# Substitutions in a nanobody against a DUF2141 protein

The target is a DUF2141 domain-containing protein from Alphaproteobacteria.

Target sequence: MTRSIFYSVLAALAFSAPALADGIALTVEGVRNANGKLLIIVFDDANAFDTLDMTKAVDYAEVPAKQGAVQHEFKALNKGPYAVLALHDENGDQNLNMEGEQLLEGIGASGVPTPEFDTDFAAASVMPGDVSISLYYDK

Starting nanobody, numbered sequentially: QVQLQESGGGLVQAGGSLRLSCAVSGITFRYRVFYWYRQAPGKQRELVAIITRSGKADYADSAKGRFTISRDNTKNTVYLQMDNLKPEDTAVYYCNARFVFSEYWGQGTQVTVSS

Here is the predicted structure of the unmutated complex.
Amino acid sequence: MTRSIFYSVLAALAFSAPALADGIALTVEGVRNANGKLLIIVFDDANAFDTLDMTKAVDYAEVPAKQGAVQHEFKALNKGPYAVLALHDENGDQNLNMEGEQLLEGIGASGVPTPEFDTDFAAASVMPGDVSISLYYDK
Amino acid sequence: QVQLQESGGGLVQAGGSLRLSCAVSGITFRYRVFYWYRQAPGKQRELVAIITRSGKADYADSAKGRFTISRDNTKNTVYLQMDNLKPEDTAVYYCNARFVFSEYWGQGTQVTVSS
């Protein structure tokens, strides 16, 4: 006679208290050079991120580029989840340039490793706190 | 130079089918969100379908169940399969590509559905 009740020991979601209530501390890594700017766009809505509807972005920043890593804070973003998009706009046209099948500028998103940037809000979602994005350049 | 070239329009009887294509060159294809819009004479342009970068589709109520948007990242082409066409589907159909602040439009292809 064996009715095994298995202990499901987990369901202990360790909800970190948001003692980190200073929003998102973003680090953009892998910045190839200091040309131009980083464009950083934040969404808190799945449809807005999935369709890149800029009218629904909840925050936006243009930050001078520098080789290596660039940091930026979004102090008001204390709720989440968020999806963060980063673009290295080397020539200031606010777009990804193409030469043949190559990207000329870097791109990245929160929550996912590059080059899987063509993902959705759920995969890109992060909570407030320290957030890192690695840029991907096609050359 | 950016090109969005629609094709596949034409005259079709009600109840019939058409497949529109939008061939894209001069911009990065895989990162863009693509839209089909349509505009009938004397009417405002209206959304028909959206396909996201990951391939997720959404449709206007008038298109649901009859139209299917798709994308082929190896051919840099977006499609609109239109089935069970009705006279009210008569319009010029436009392909639209969007990424962040950039937006590009095709020149359109005429679809005419006769009774």
């Amino acid at each position: 006679m064996t009715r095994s009740i298995f202990y499901s020991v987990l369901a202990a979601l360790a909800f970190s208290a948001p003692a980190l209530a200073d929003g998102i501390a973003l680090t953009v890594e892998g910045v190839r050079n200091a040309n131009g700017k980083l464009l950083i766009i934040v969404f808190d809505d799945a449809n807005a991120f999935d369709t890149l509807d800029m009218t629904k972005a909840v925050d936006y920043a243009e930050v001078p580029a520098k080789q290596g890593a660039v940091q930026h804070e979004f102090k008001a973003l204390n709720k989440g989840p968020y999806a963060v998009l980063a673009l290295h706009d080397e020539n200031g046209d606010q777009n990804l340039n193409m030469e043949g099948e190559q990207l000329l500028e870097g791109i990245g998103a929160s929550g996912v490793p590059t080059p899987e940037f063509d993902t959705d809000f759920a995969a890109a979602s992060v909570m407030p706190g320290d957030v890192s994005i690695s840029l991907y350049y096609d050359k | 130079q950016v090109q969005l070239q629609e094709s596949g329009g034409g005259l079709v009887q009600a109840g019939g089918s058409l497949r529109l294509s939008c061939a894209v060159s001069g911009i990065t294809f895989r990162y863009r969100v693509f839209y089909w819009y349509r505009q009938a004479p004397g009417k405002q342009r209206e959304l028909v379908a959206i396909i996201t970068r990951s391939g997720k589709a959404d449709y206007a109520d008038s298109a649901k169940g009859r139209f299917t948007i798709s994308r082929d990242n190896t051919k840099n082409t977006v499609y609109l399969q239109m089935d069970n066409l009705k006279p009210e589907d008569t319009a010029v159909y436009y392909c639209n590509a969007r990424f962040v602040f950039s937006e590009y439009w095709g020149q359109g292809t005429q679809v005419t559905v006769s009774s």

All structures, and all verdicts on whether binding rises or falls, are computed rather than measured.

## Mutant 1

Would Tyr31Arg + Arg53Lys improve the starting binder?

Prediction: Probably not; it looks worse. In CDR1, Tyr31 rests against target Ile107 and Phe117, whereas arginine reaches Leu103 and the Glu101 backbone. In CDR2, Arg53 hydrogen-bonds to the target's Phe49 backbone, while the shorter lysine only grazes that region. Either loss could matter.

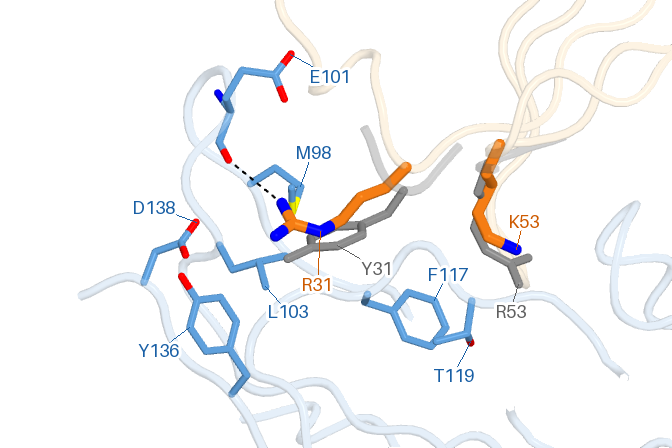
Tyr31Arg + Arg53Lys near target Glu101, Leu103 and Phe117, with old side chains gray, new ones orange and target residues blue. Only one of the repeated predictions is pictured each time, with dashes for its possible hydrogen bonds; the text counts only contacts that most of the models share.

## Mutant 2

Where does Thr28Asn + Arg53Lys land relative to the running best, still the starting design?

Prediction: Below it. Position 28 in CDR1 goes from no stable contact to brushing target Asp138. Lys53 again gives up arginine's backbone hydrogen bond and its packing on target Leu52 and Asp118, making it the likelier cause.

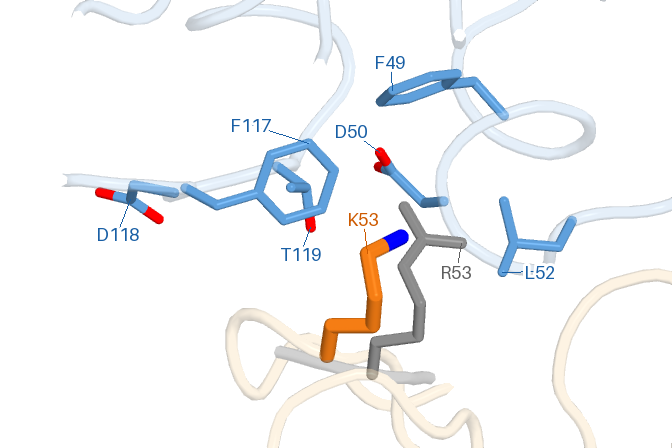
Arg53Lys near target Phe49, Leu52 and Asp118.

## Mutant 3

Is Tyr31Arg + Ile50Met deleterious to binding?

Prediction: Yes, deleterious. Arg31 trades aromatic packing for a salt bridge with target Asp138, and Met50 in CDR2 lies against target Thr51, which isoleucine only skims. However, binder Arg53 loses its hydrogen bond to target Phe49, which may outweigh those gains.

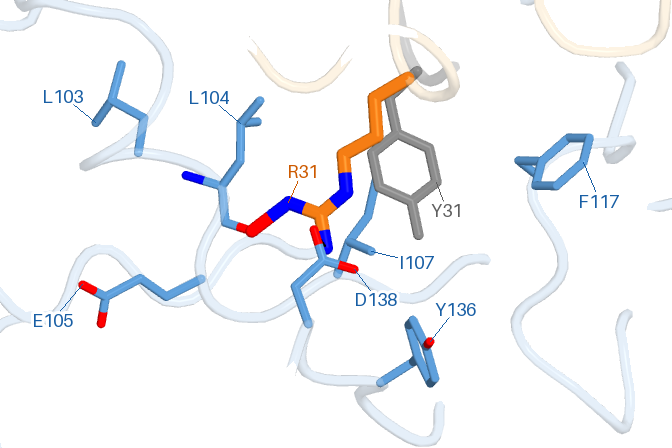
Tyr31Arg near target Ile107, Phe117 and Asp138.

## Mutant 4

Is binding diminished in the Tyr31Arg + Val100Pro mutant?

Prediction: No; it is enhanced, and this becomes the running best. Arg31 pairs with target Asp138 and leans on Tyr136. In CDR3, Pro100 keeps valine's contact with target Met54 and adds Leu52, while neighbouring Phe101 gains target Ile41. Proline may stiffen the loop in a favorable shape, though neither substitution is tested alone.

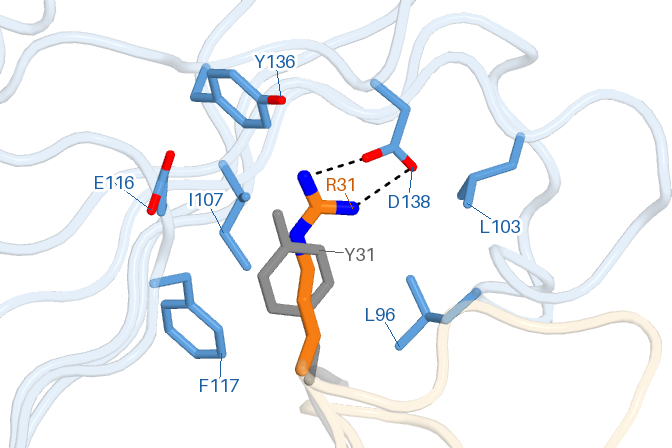
Tyr31Arg near target Tyr136 and Asp138.

## Mutant 5

Is the Ile50Gly + Phe101Asp version a better binder than the running best?

Prediction: No, it is far poorer, and no reliable binding pose emerges. Glycine removes the side chain touching target Thr51. Phe101 sits among target Leu39, Ile41, Met54, Tyr60 and Leu96, a hydrophobic pocket where burying a charged aspartate is probably costly.

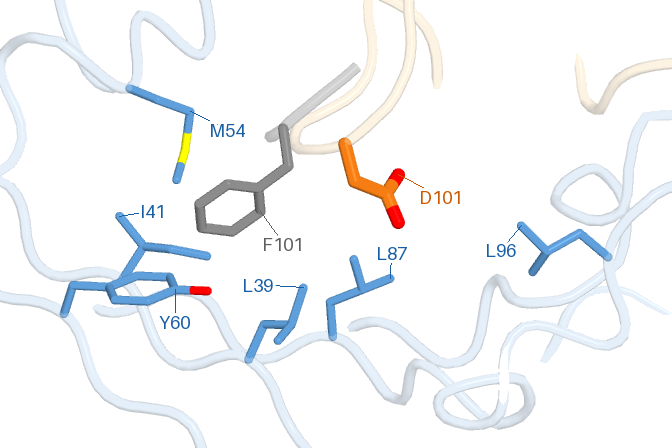
Phe101Asp near target Leu39, Ile41, Met54 and Tyr60.

## Mutant 6

Would Val33Phe make the binder better?

Prediction: Probably not; it looks far worse. Val33 in CDR1 fits against target Thr51 and Leu52. Phenylalanine touches Leu52 and Phe117 instead, and the nanobody shifts, pulling its Ile50 and Thr52 off target Thr51 and Asp50. The ring seems too bulky here.

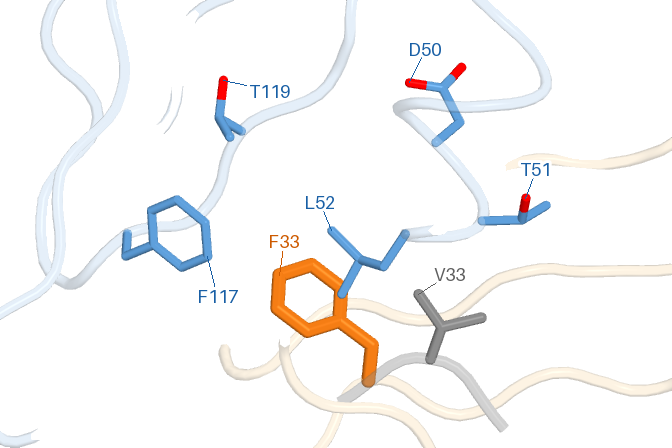
Val33Phe near target Thr51, Leu52 and Phe117.

## Mutant 7

Where does Tyr104Arg land relative to the running best?

Prediction: Above it, so it is carried forward. This CDR3 position exchanges packing and a backbone hydrogen bond at target Glu99 for packing on Met98. Elsewhere, binder Arg30 gains a salt bridge with target Glu116. Added positive charge may suit this acidic surface, but the local contacts alone do not explain the gain.

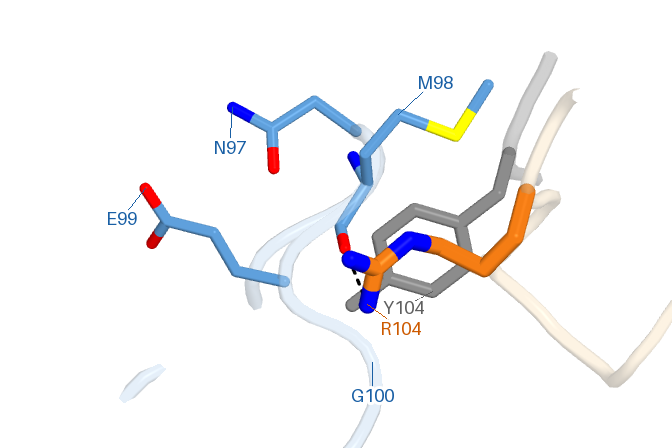
Tyr104Arg near target Met98 and Glu99.

## Mutant 8

Is Thr28Asn + Arg31Phe deleterious to binding?

Prediction: Yes. In the running best, Thr28 hydrogen-bonds to target Asp138, and Arg31 binds both Asp138 and the Pro115 backbone. Asn28 makes only glancing contact. Phe31 still lies against target Ile107 and Phe117 but cannot form arginine's polar bonds, so packing alone seems insufficient.

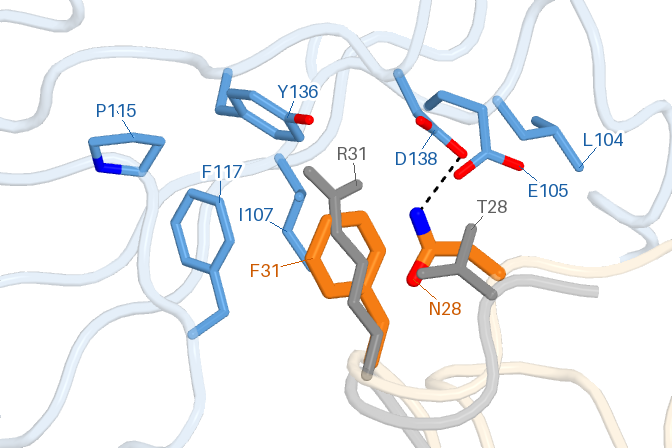
Thr28Asn + Arg31Phe near target Ile107, Phe117 and Asp138.

## Mutant 9

Is binding diminished in the Tyr35Ala + Phe99Met mutant?

Prediction: Yes, diminished. Alanine removes the hydrogen bond from CDR1's Tyr35 to the target's Thr51 backbone. Phe99 in CDR3 nestles among target Leu87, Leu103, Leu104, Ile107 and Phe117, whereas methionine, though also hydrophobic, merely brushes Leu52. Both losses may contribute.

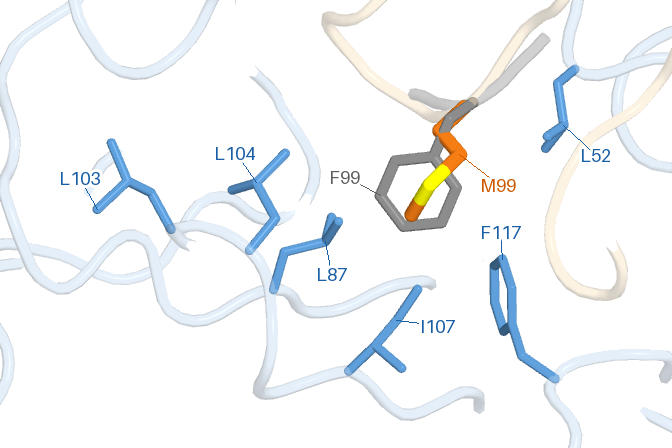
Phe99Met near target Leu87, Ile107 and Phe117.

## Mutant 10

Does Arg30Ser + Arg32Gly bind better than the running best?

Prediction: No, it is a poorer binder. Serine loses Arg30's salt bridge with target Glu116, while position 32 has no lasting contact before or after. The pose moves, and binder Arg31 parts from target Asp138. Stripping two positive charges from CDR1 plausibly weakens attraction to the acidic target.

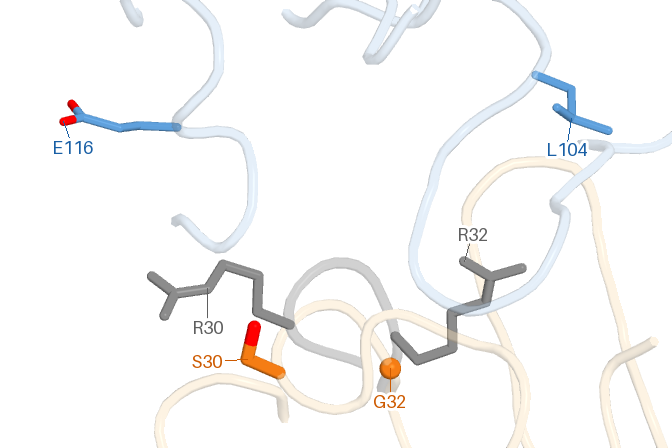
Arg30Ser + Arg32Gly near target Leu104 and Glu116.

## Mutant 11

Would Arg53Ile + Phe101Arg make the binder better?

Prediction: Probably not; it looks far worse, with no credible docked arrangement. Isoleucine cannot reproduce Arg53's hydrogen bonds, now made to the target's Phe117 and Thr119 backbone. Arg101 brings charge to the hydrophobic pocket, which seems to accept it no better than aspartate.

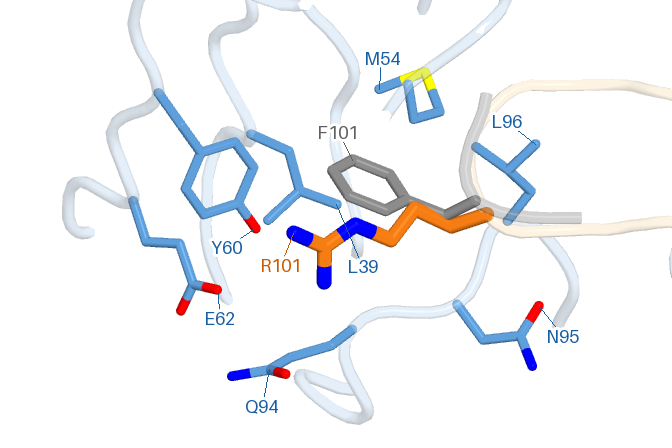
Phe101Arg near target Leu39, Met54 and Tyr60.

## Mutant 12

Where does Arg32Trp + Phe99Gly land relative to the running best?

Prediction: Below it. Trp32 finds target Gln102, a contact arginine lacks, but Gly99 vacates the hydrophobic patch around target Leu87 and Ile107, and the binder repositions. As with methionine, losing the aromatic ring is a likely cost.

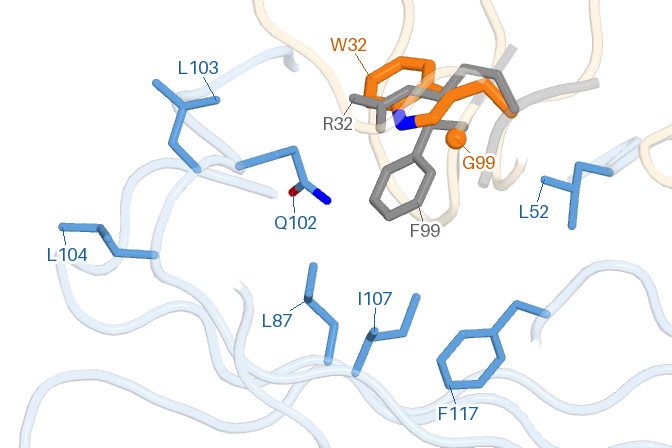
Arg32Trp + Phe99Gly near target Leu87, Gln102 and Ile107.

## Mutant 13

Is Arg53Ile on its own deleterious to binding?

Prediction: Yes, deleterious. Arginine's backbone hydrogen bonds and packing on target Phe117 and Asp118 give way to a faint touch on Thr119, suggesting that this site needs a hydrogen-bond donor. The drop is smaller than in mutant 11, implicating Phe101Arg in that larger loss.

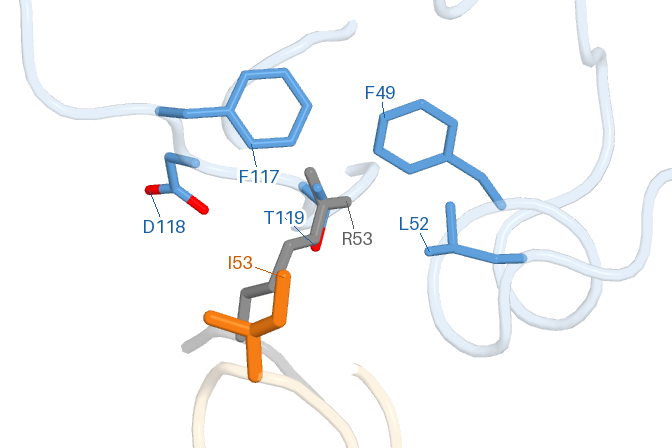
Arg53Ile near target Phe117, Asp118 and Thr119.

## Mutant 14

Is binding diminished in the Arg31Tyr + Ser54Gly mutant?

Prediction: Yes. The restored tyrosine loses the salt bridge to target Asp138 and only skims Leu52 and Tyr136 in an altered pose. Position 54 in CDR2 hardly engages the target as either serine or glycine, so position 31 is the likelier cause.

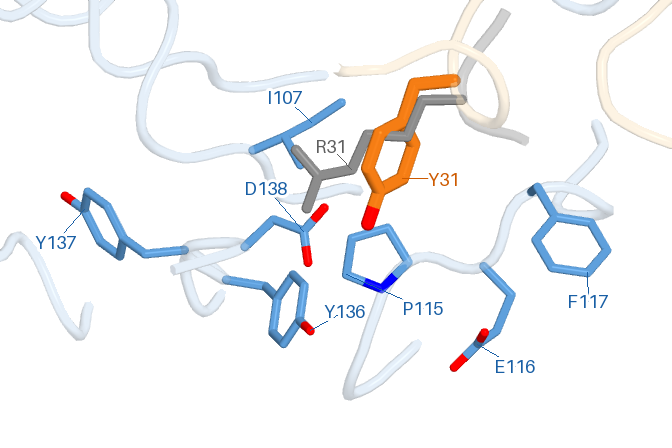
Arg31Tyr near target Phe117, Tyr136 and Asp138.

## Mutant 15

Is the Pro100Thr version a better binder than the running best?

Prediction: No, it is much poorer. Proline contacts target Leu52, Met54 and Leu87; threonine keeps only Leu87, and binder Phe101 slips off target Ile41. Proline probably both fills this nonpolar space and positions its neighbour.

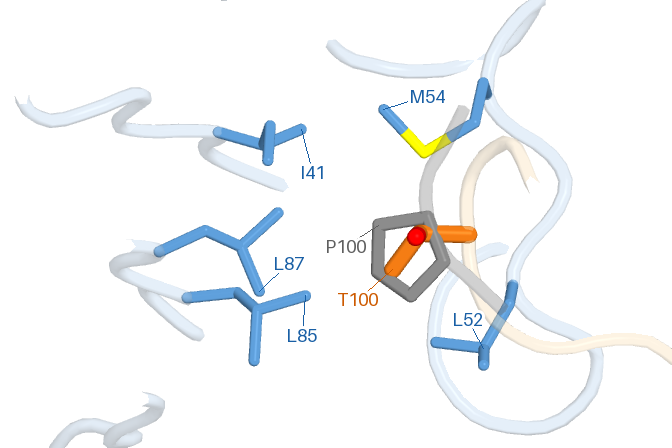
Pro100Thr near target Leu52, Met54 and Leu87.

## Mutant 16

Would Ser54Asn + Pro100Ile make the binder better?

Prediction: Probably not; it looks far worse. Asn54 gains a hydrogen bond to target Asp120, while Ile100 keeps target Met54 and Leu87 but loses Leu52. Together with the threonine result, this suggests that proline's ring shape matters beyond its hydrophobicity.

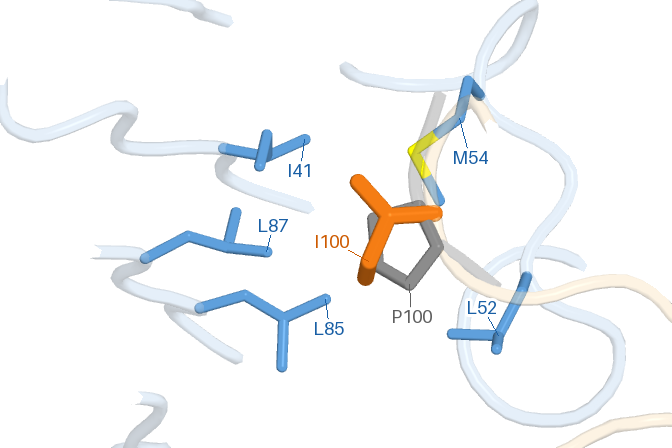
Pro100Ile near target Leu52, Met54 and Leu87.

## Mutant 17

Where does Arg53Lys + Ser54Lys land relative to the running best?

Prediction: Above it, and both substitutions are kept. Lys53 retains the hydrogen bond to the target's Thr119 backbone and forms a salt bridge with Asp118. Lys54 turns serine's passing contact with target Asp120 into another. The pose shifts, moving binder Thr28 from target Asp138 to Glu101. Since Arg53Lys also appears in two poorer mutants, its value probably depends on Lys54 or the earlier substitutions.

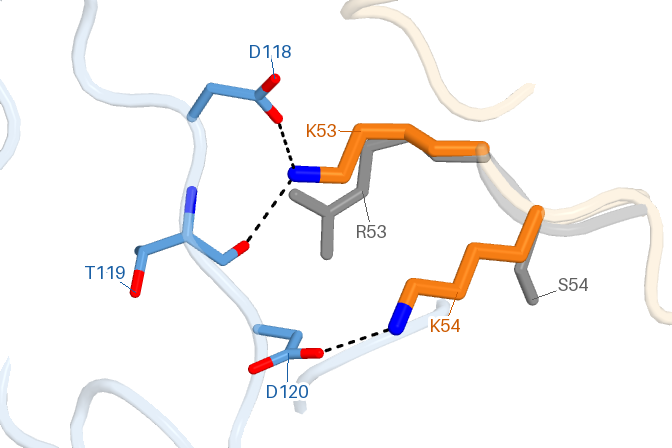
Arg53Lys + Ser54Lys near target Asp118, Thr119 and Asp120, with the old binder superposed on the new pose.

## The final design

Mutant 17 is the best overall, carrying Tyr31Arg + Arg53Lys + Ser54Lys + Val100Pro + Tyr104Arg. It is predicted to bind far better than the start, with a confidently modelled interface.

Final sequence: QVQLQESGGGLVQAGGSLRLSCAVSGITFRRRVFYWYRQAPGKQRELVAIITKKGKADYADSAKGRFTISRDNTKNTVYLQMDNLKPEDTAVYYCNARFPFSERWGQGTQVTVSS

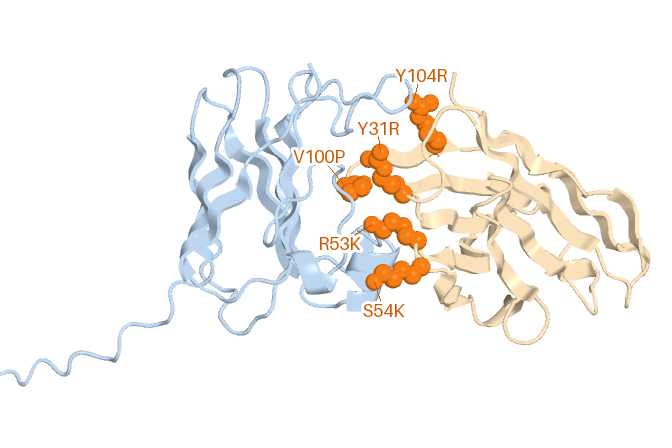
The whole final complex, with the target pale blue, the binder pale orange and side chains that differ from the start as orange spheres.

## What this target wants

The predictions favor a hydrophobic CDR3 core. In the final pose, binder Phe99 lies against target Leu96, Met98 and Ile107, Pro100 against Leu52 and Phe117, and Phe101 against Leu39, Ile41, Leu85, Ala86 and Leu87.

Around that core, they favor positive side chains facing the target's acids. Binder Arg30 and Lys53 pair with Asp118, Lys54 with Asp120, and Arg31 and Arg32 with Glu101, which Thr28 also hydrogen-bonds. Arg104 is favored too, for less clear reasons. At target Thr51, the binder keeps compact Val33 and Ile50, with Tyr35 donating a hydrogen bond.

The predictions argue against charge at binder position 101, replacing Pro100, bulk at 33 and isoleucine at 53. Less firmly, because these changes come in pairs, they also disfavor losing the ring at 99 or the CDR1 arginines.